Mutations in a nanobody directed against bacterial MsrB

A phenylalanine on a surface loop marks this site on bacterial peptide methionine sulfoxide reductase MsrB, an enzyme that repairs oxidized methionine.

Target sequence: MKGKDKIIRTEQEWKNILTPEQYTILREKGTERPFTGKYDLFFEPGTYVCAGCGHELFISDSKFNSGCGWPAFDAPVEKSAIEYKKDKGFGMMRVEILCSNCGGHLGHVFNDGPTETGERYCVNSASLNFKEEETKE

Starting nanobody (VHH): QVKLEESGGGLVQAGGSLRLSCAASGRTFLISIMGWFRQTPGKERELVAAIEIFGGSTHYADSVKGRFTISRDNAKSTVYLQMNSLKPEDTAVYYCAAEDGYDNDKYWGPGTQVTVSS

Co-folded model of the target and the binder:
């Protein structure tokens, strides 16, 4: 039942590792203010990893400018990197997205994406860290 | 916890307009959806309009589509309901509501009366 390979931490341990903003987003499922996140209008080549555990989630090739105020991706690096939870509120169906490795809240996915995937993964910048693509020597 | 407070209700003649406001305070970063419900005596509350804070998607009851507009000011943790072309059947107590993304708790304001006279 318990898996040492999964990231299992107490909430106090998470508070020691994460900034207050990261904790609020990843662990308390908060939402950063629109148009304030550092990755909203950021399009450098590289990989986006979970800020809580470092699990690879998205690559820059999937990132697009949605105009919604949050970073947007049309696909994850692979579907298994993301955990999907259906959520219904006030007559609307939504799908929450979480890091499959640590359970950190990332945001939501919508079916209104502009590319061939038809999907828009709308993600809090505070849930992500960016790893720049390594330059050839 | 989250607290909600409505304002902007009142008496208006048919065909007129009102704008409701709902300010949220407390742990507002947990709110994922806000919306408006209305209730007349002897009936259950019915959803009027809702807005998803993160994605910006909106939802309206069929009876108000084209006449009511929900909008948000996330910096102020406030949503608005612009009610145009009001009809006597829009008369009700309007309640602001919010849903917490953490455990799906719902929070309600105390309500504001809207009365539309012929």
């Amino acid at each position: 039942m318990k898996g040492k390979d999964k990231i299992i931490r107490t909430e106090q341990e998470w508070k020691n590792i994460l900034t207050p903003e990261q904790y609020t987003i990843l662990r308390e499922k908060g939402t950063e203010r629109p148009f304030t996140g550092k990755y909203d209008l950021f399009f450098e080549p590289g990989t986006y990893v979970c800020a809580g555990c470092g699990h690879e989630l998205f690559i820059s090739d999937s990132k697009f400018n949605s105009g919604c105020g949050w970073p947007a991706f049309d696909a994850p690096v692979e579907k298994s990197a993301i955990e999907y939870k259906k959520d219904k509120g006030f007559g609307m169906m939504r799908v929450e997205i979480l890091c499959s490795n640590c359970g950190g809240h990332l945001g939501h996915v919508f079916n209104d994406g502009p590319t061939e995937t038809g999907e828009r993964y709308c993600v809090n910048s505070a849930s992500l860290n960016f790893k720049e693509e390594e330059t050839k020597e | 916890q989250v607290k909600l407070e409505e304002s902007g209700g009142g008496l208006v003649q048919a065909g007129g307009s009102l704008r409701l406001s709902c300010a949220a305070s407390g742990r507002t970063f947990l709110i994922s959806i806000m919306g408006w419900f209305r209730q007349t005596p002897g009936k259950e509350r019915e959803l009027v309009a809702a807005i998803e804070i993160f994605g910006g998607s909106t939802h309206y009851a069929d009876s108000v589509k084209g006449r009511f507009t929900i909008s948000r000011d996330n910096a102020k943790s406030t949503v608005y309901l612009q009610m145009n072309s009001l009809k006597p059947e829009d008369t009700a107590v309007y309640y602001c509501a919010a849903e917490d993304g953490y455990d799906n708790d719902k929070y309600w304001g105390p309500g504001t009366q809207v009365t539309v006279s012929s």

That phenylalanine, target F90, lies against the binder's framework and all its CDRs. Numbering is sequential along each chain, not by an antibody scheme. All structures and binding effects described here are computed, not measured. Each variant is made from and compared with the template, the best design so far.

1. G55I/N104Y changes a CDR2 glycine that grazes target F110 and R120 and a CDR3 asparagine that grazes target D87. With both in place, the binder is predicted to underperform the template. No reliable pose emerges, and either larger side chain could be responsible.

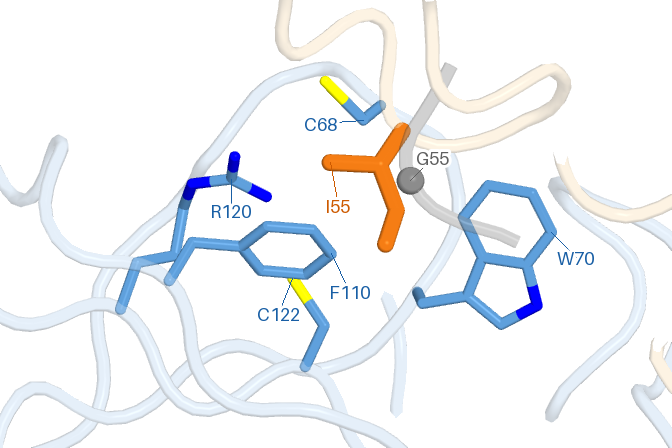
G55I near target W70, F110 and R120, with the old side chain gray, the new one orange and target residues blue. In every panel, a dashed line is a polar contact in that particular model; some don't hold up in repeat predictions, and the text doesn't count them.

2. A97L enlarges a CDR3 alanine resting against target F90. In this binder, it reduces predicted binding. The complex cannot be modelled confidently; leucine plausibly takes space the target ring needs.

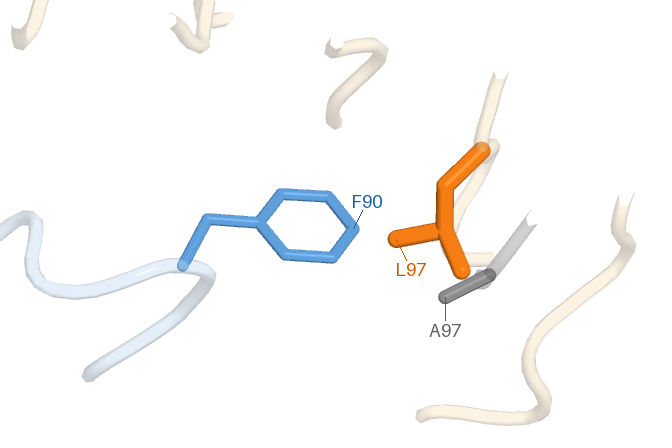
A97L beside target F90.

3. K106R replaces a CDR3 lysine that also contacts target F90. The variant is expected to bind much like the template, which is retained. Arginine keeps the contact, suggesting that either long, basic side chain serves.

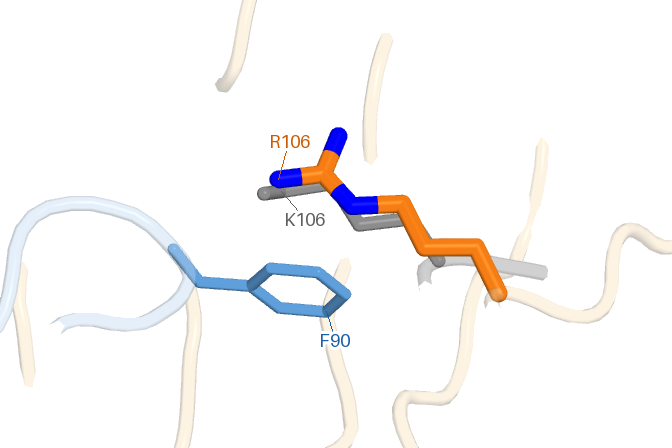
K106R beside target F90.

4. F29L/A50F alters CDR1 F29, which contacts target T24 and forms a backbone-to-backbone hydrogen bond with target T31, and CDR2 A50, which contacts target F90. When both are made, predicted binding goes down. The pose is uncertain; a ring at position 50 may crowd target F90, though neither mutation is tested alone.

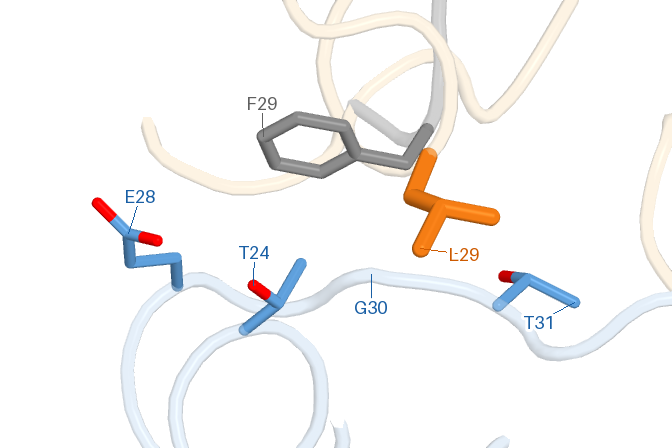
F29L near target T24, E28 and T31.

5. R27Y/G35D changes a CDR1 arginine salt-bridged to target E28 and a CDR1 glycine at the edge of target F90. Afterward, the binder shows a computed loss in affinity, with no dependable pose. Removing the ion pair or placing a carboxylate beside the target ring could each be costly.

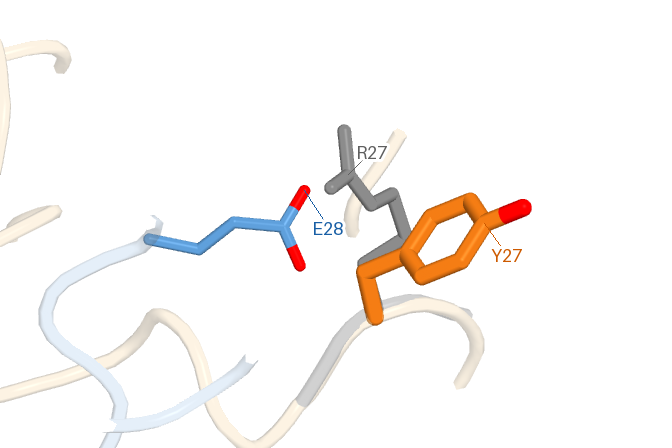
R27Y near target E28, with the variant laid onto the earlier design's pose.

6. F29N/G55Q revisits binder F29, against target T24 and T31, and binder G55, near target F110 and R120. With this pair, the binder is predicted to outbind the template, and replaces it. N29 keeps the backbone bond to target T31 but leaves T24, which now hydrogen-bonds to binder R27. Q55 lies against target F110 and hydrogen-bonds to target D112. Binder I53 gains target T31 and W70, while E52 and F54 shed some contacts. An amide that reaches the target aspartate plausibly helps, but the mutations cannot be separated.

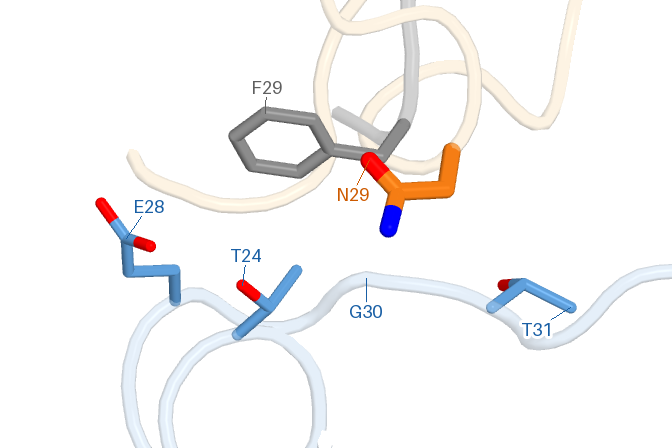
F29N near target T24, E28 and T31.

7. L30S/N104W alters a CDR1 leucine that brushes target T24, E28 and G30, and the CDR3 asparagine near target D87. In this binder, the pair sharply reduces predicted binding. No convincing pose results, and such light original contacts do not explain so large a loss.

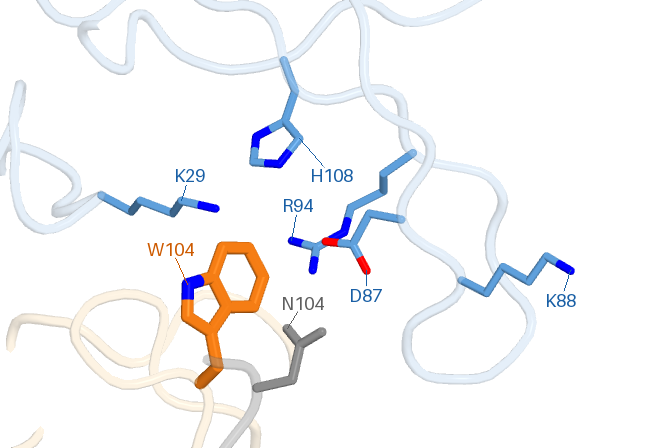
N104W near target D87, K88 and R94.

8. N29Q/A50I lengthens binder N29, backbone-bonded to target T31, and binder A50, against target F90. The variant is modelled to bind more loosely than the template. Q29 keeps its bond and contacts target T24 and T31, and I50 adds target M92. However, framework L47 loses target F90, and binder I53 and H59 also give up contacts. Bulk at position 50 may disturb the seating of the target loop, consistent with variant 4.

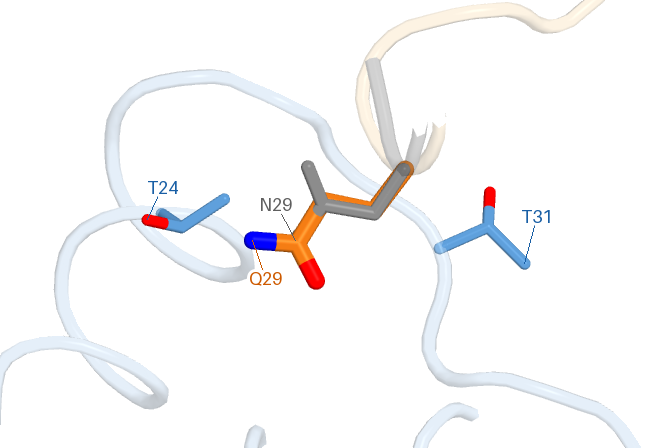
N29Q beside target T24 and T31.

9. S32Y/H59A replaces a CDR1 serine hydrogen-bonded to target R94 and a CDR2 histidine against target G91 and M92. When both are made, expected binding goes down. Y32 contacts target R94 but hydrogen-bonds to D87 instead, and A59 retains only target M92. Binder I33 loses target R94, and binder R27 its bond to T24. The new bond apparently does not offset these losses.

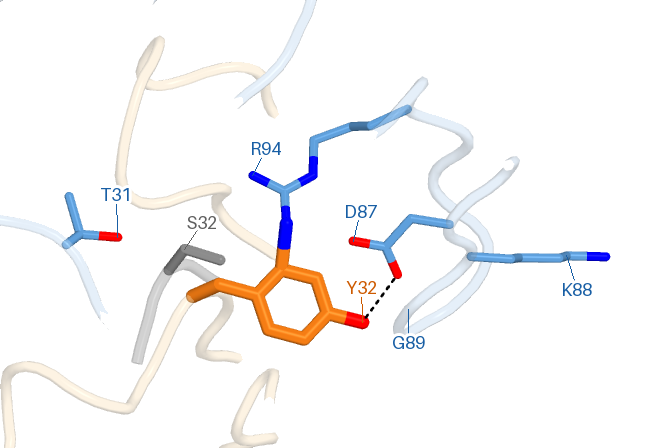
S32Y near target D87 and R94.

10. L30P/E99V changes binder L30, skimming target T24, E28 and G30, and CDR3 E99, against target F90. Afterward, the binder shows a large predicted loss in affinity and no reliable pose. Proline may distort CDR1, or valine may fit poorly beside the target ring.

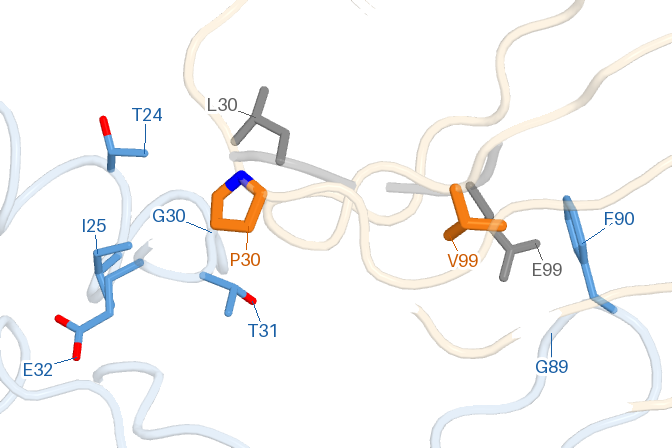
L30P/E99V near target T24, G30 and F90, with the variant laid onto the earlier design's pose.

11. F54M replaces a CDR2 ring lying among target T31, W70, H108, F110 and C122. With it in place, the binder is predicted to outbind the template, and the mutation is kept. M54 retains these partners except H108, and binder I53 loses target T31. Because contacts do not increase, the gain may reflect an easier fit of flexible methionine in this largely nonpolar pocket.

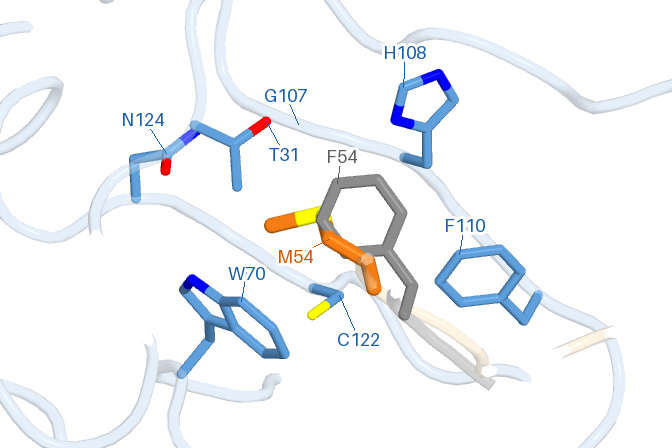
F54M among target T31, W70, H108, F110 and C122.

12. S32P/M54P replaces the serine bonded to target R94 and the methionine against target T31, W70, F110 and C122. In this binder, the pair greatly reduces computed binding. P32 only grazes target R94, and P54 no longer reaches target F110 or C122. Losing the hydroxyl and underfilling the pocket may both contribute.

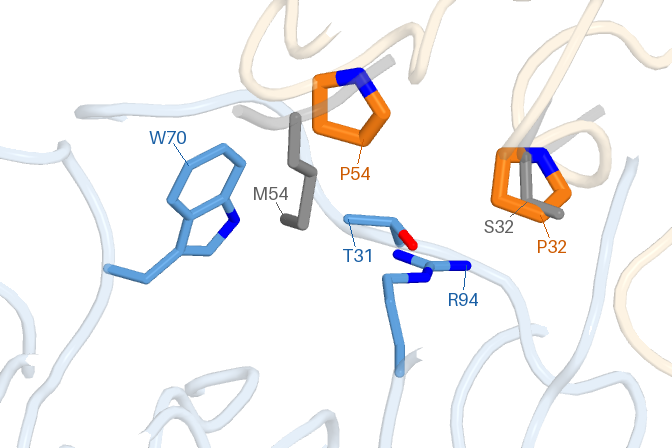
S32P/M54P near target T31, W70 and R94, with the old binder laid onto the new pose.

13. I31N/S32I changes CDR1 I31, lightly touching target T31, and binder S32, bonded to target R94. The variant is predicted to bind more loosely. N31 merely brushes target R94, while I32 contacts target T31 and H108. Despite gains elsewhere, including a bond from binder S77 to target R33, binder R27 loses its bond to T24. As in variants 9 and 12, the serine's missing hydrogen bond is a possible cause.

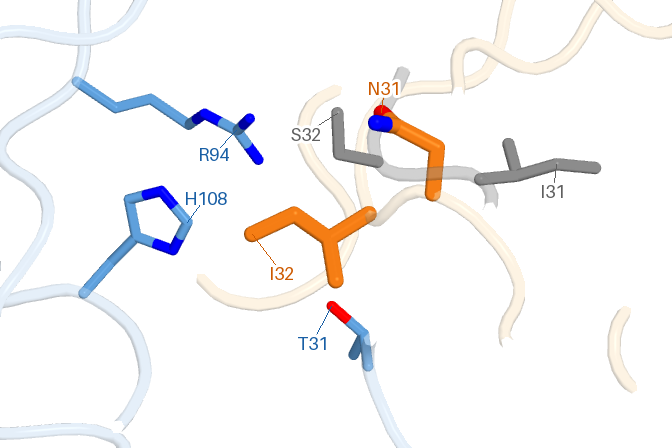
I31N/S32I near target T31, R94 and H108.

14. I33L alters a CDR1 residue against target G89, F90, M92 and R94. When it is made, predicted binding stays about level, and the template stands. Leucine keeps all but target M92, suggesting some tolerance of nonpolar shape here.

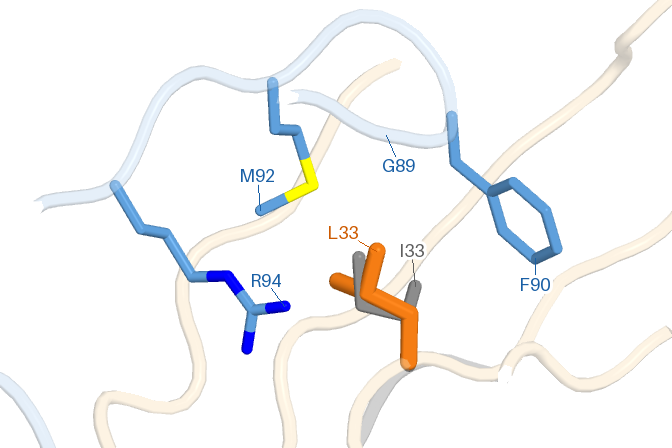
I33L among target G89, F90, M92 and R94.

15. Q55Y/T58D replaces CDR2 Q55, against target F110 and bonded to D112, and CDR2 T58, which grazes target M92. Afterward, the binder shows a modelled loss in affinity. Y55 contacts target W70, F110 and C122 and hydrogen-bonds to H108; D58 has no stable partner. Binder M54 loses target C122 and binder S32 its bond to R94, so tyrosine may compete for the methionine's pocket while forfeiting target D112.

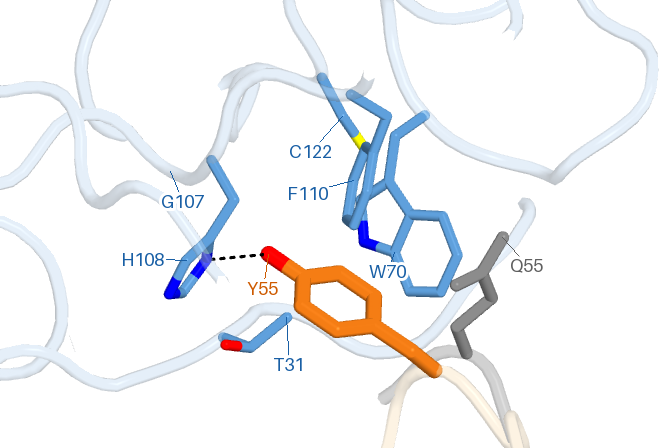
Q55Y near target W70, H108, F110 and C122, with the old binder laid onto the new pose.

16. I33M/A98I changes binder I33, against target G89, F90, M92 and R94, and CDR3 A98, marginally touching target F90. With both in place, the binder is expected to outbind the template, and both carry forward. Each position keeps its partners, while binder N104 gains a hydrogen bond to target D87 and binder A97 leaves F90. A subtle repositioning of CDR3 may be responsible.

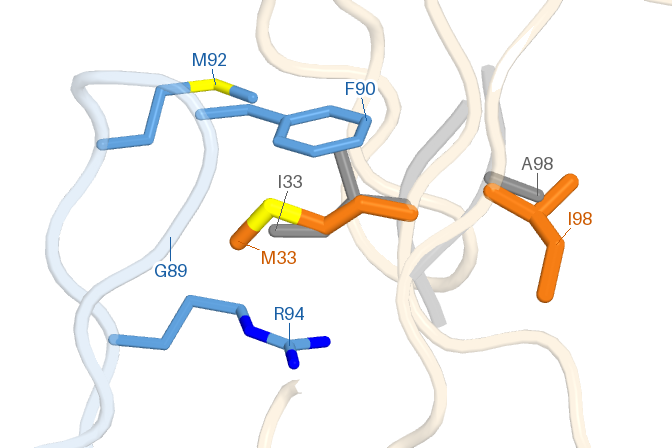
I33M/A98I near target G89, F90, M92 and R94.

17. M34Y/I51T alters CDR1 M34 and CDR2 I51, which only skim target F90 and M92, respectively. In this binder, the pair boosts predicted binding, giving a new template. Both positions remain peripheral. Binder I53 trades target W70 for T31, and binder E52 loses target M92. These contacts do not explain the gain, which may arise within the nanobody.

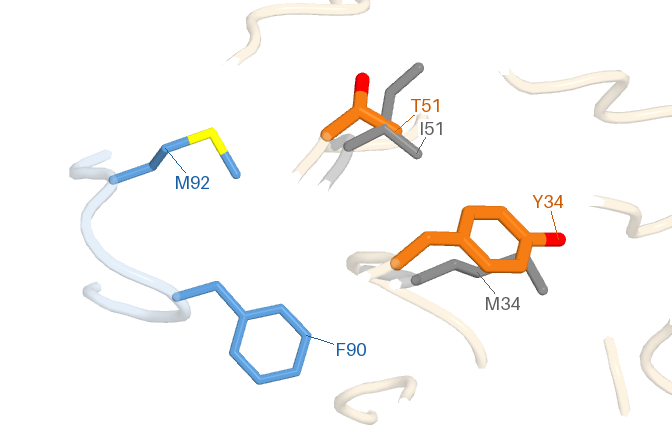
M34Y/I51T near target F90 and M92.

18. G101D/N104H changes CDR3 G101, brushing target K29, and CDR3 N104, brushing target D87 and K88. The variant is predicted to bind about as tightly as the template and is not adopted. D101 forms a salt bridge with target R94 but approaches the like-charged D87, so attraction and repulsion may cancel. H104 makes no lasting contact.

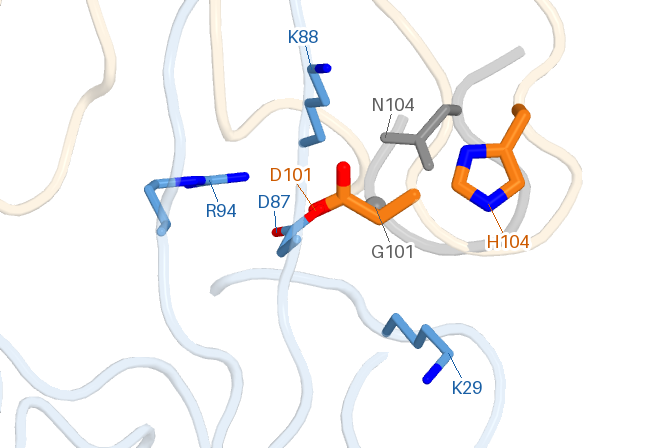
G101D/N104H near target K29, D87, K88 and R94.

The best design is variant 17, carrying F29N/I33M/M34Y/I51T/F54M/G55Q/A98I. It has a confidently modelled interface and is predicted to bind far better than the starting nanobody.

Final sequence: QVKLEESGGGLVQAGGSLRLSCAASGRTNLISMYGWFRQTPGKERELVAATEIMQGSTHYADSVKGRFTISRDNAKSTVYLQMNSLKPEDTAVYYCAIEDGYDNDKYWGPGTQVTVSS

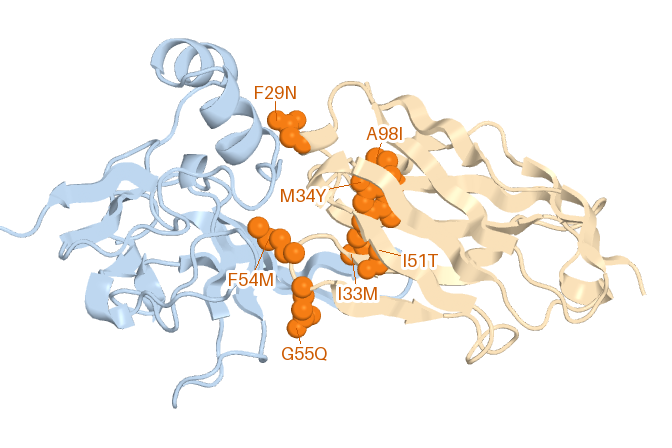
The whole final complex, with the target pale blue, the binder pale orange and side chains that differ from the start as orange spheres.

The predictions favor enclosing target F90 with binder M33, F37, L47, A50, E99 and K106, with a nonpolar chain at 33, a long basic one at 106, and small residues at 50 and 97. At the pocket around target W70, F110 and C122, they favor flexible methionine at binder position 54, flanked by a glutamine at 55 that reaches target D112. The preferred designs also hold target R94 through the hydroxyl of binder S32 and the carboxylate of E52, pair binder R27 with target E28, and bond the backbone of binder N29 to target T31.

The predictions argue against leucine at binder position 97 and, less certainly because the evidence comes from paired mutations, against bulk at 50, tyrosine at 55, large aromatics at 104, proline at 54, and replacing L30 or S32.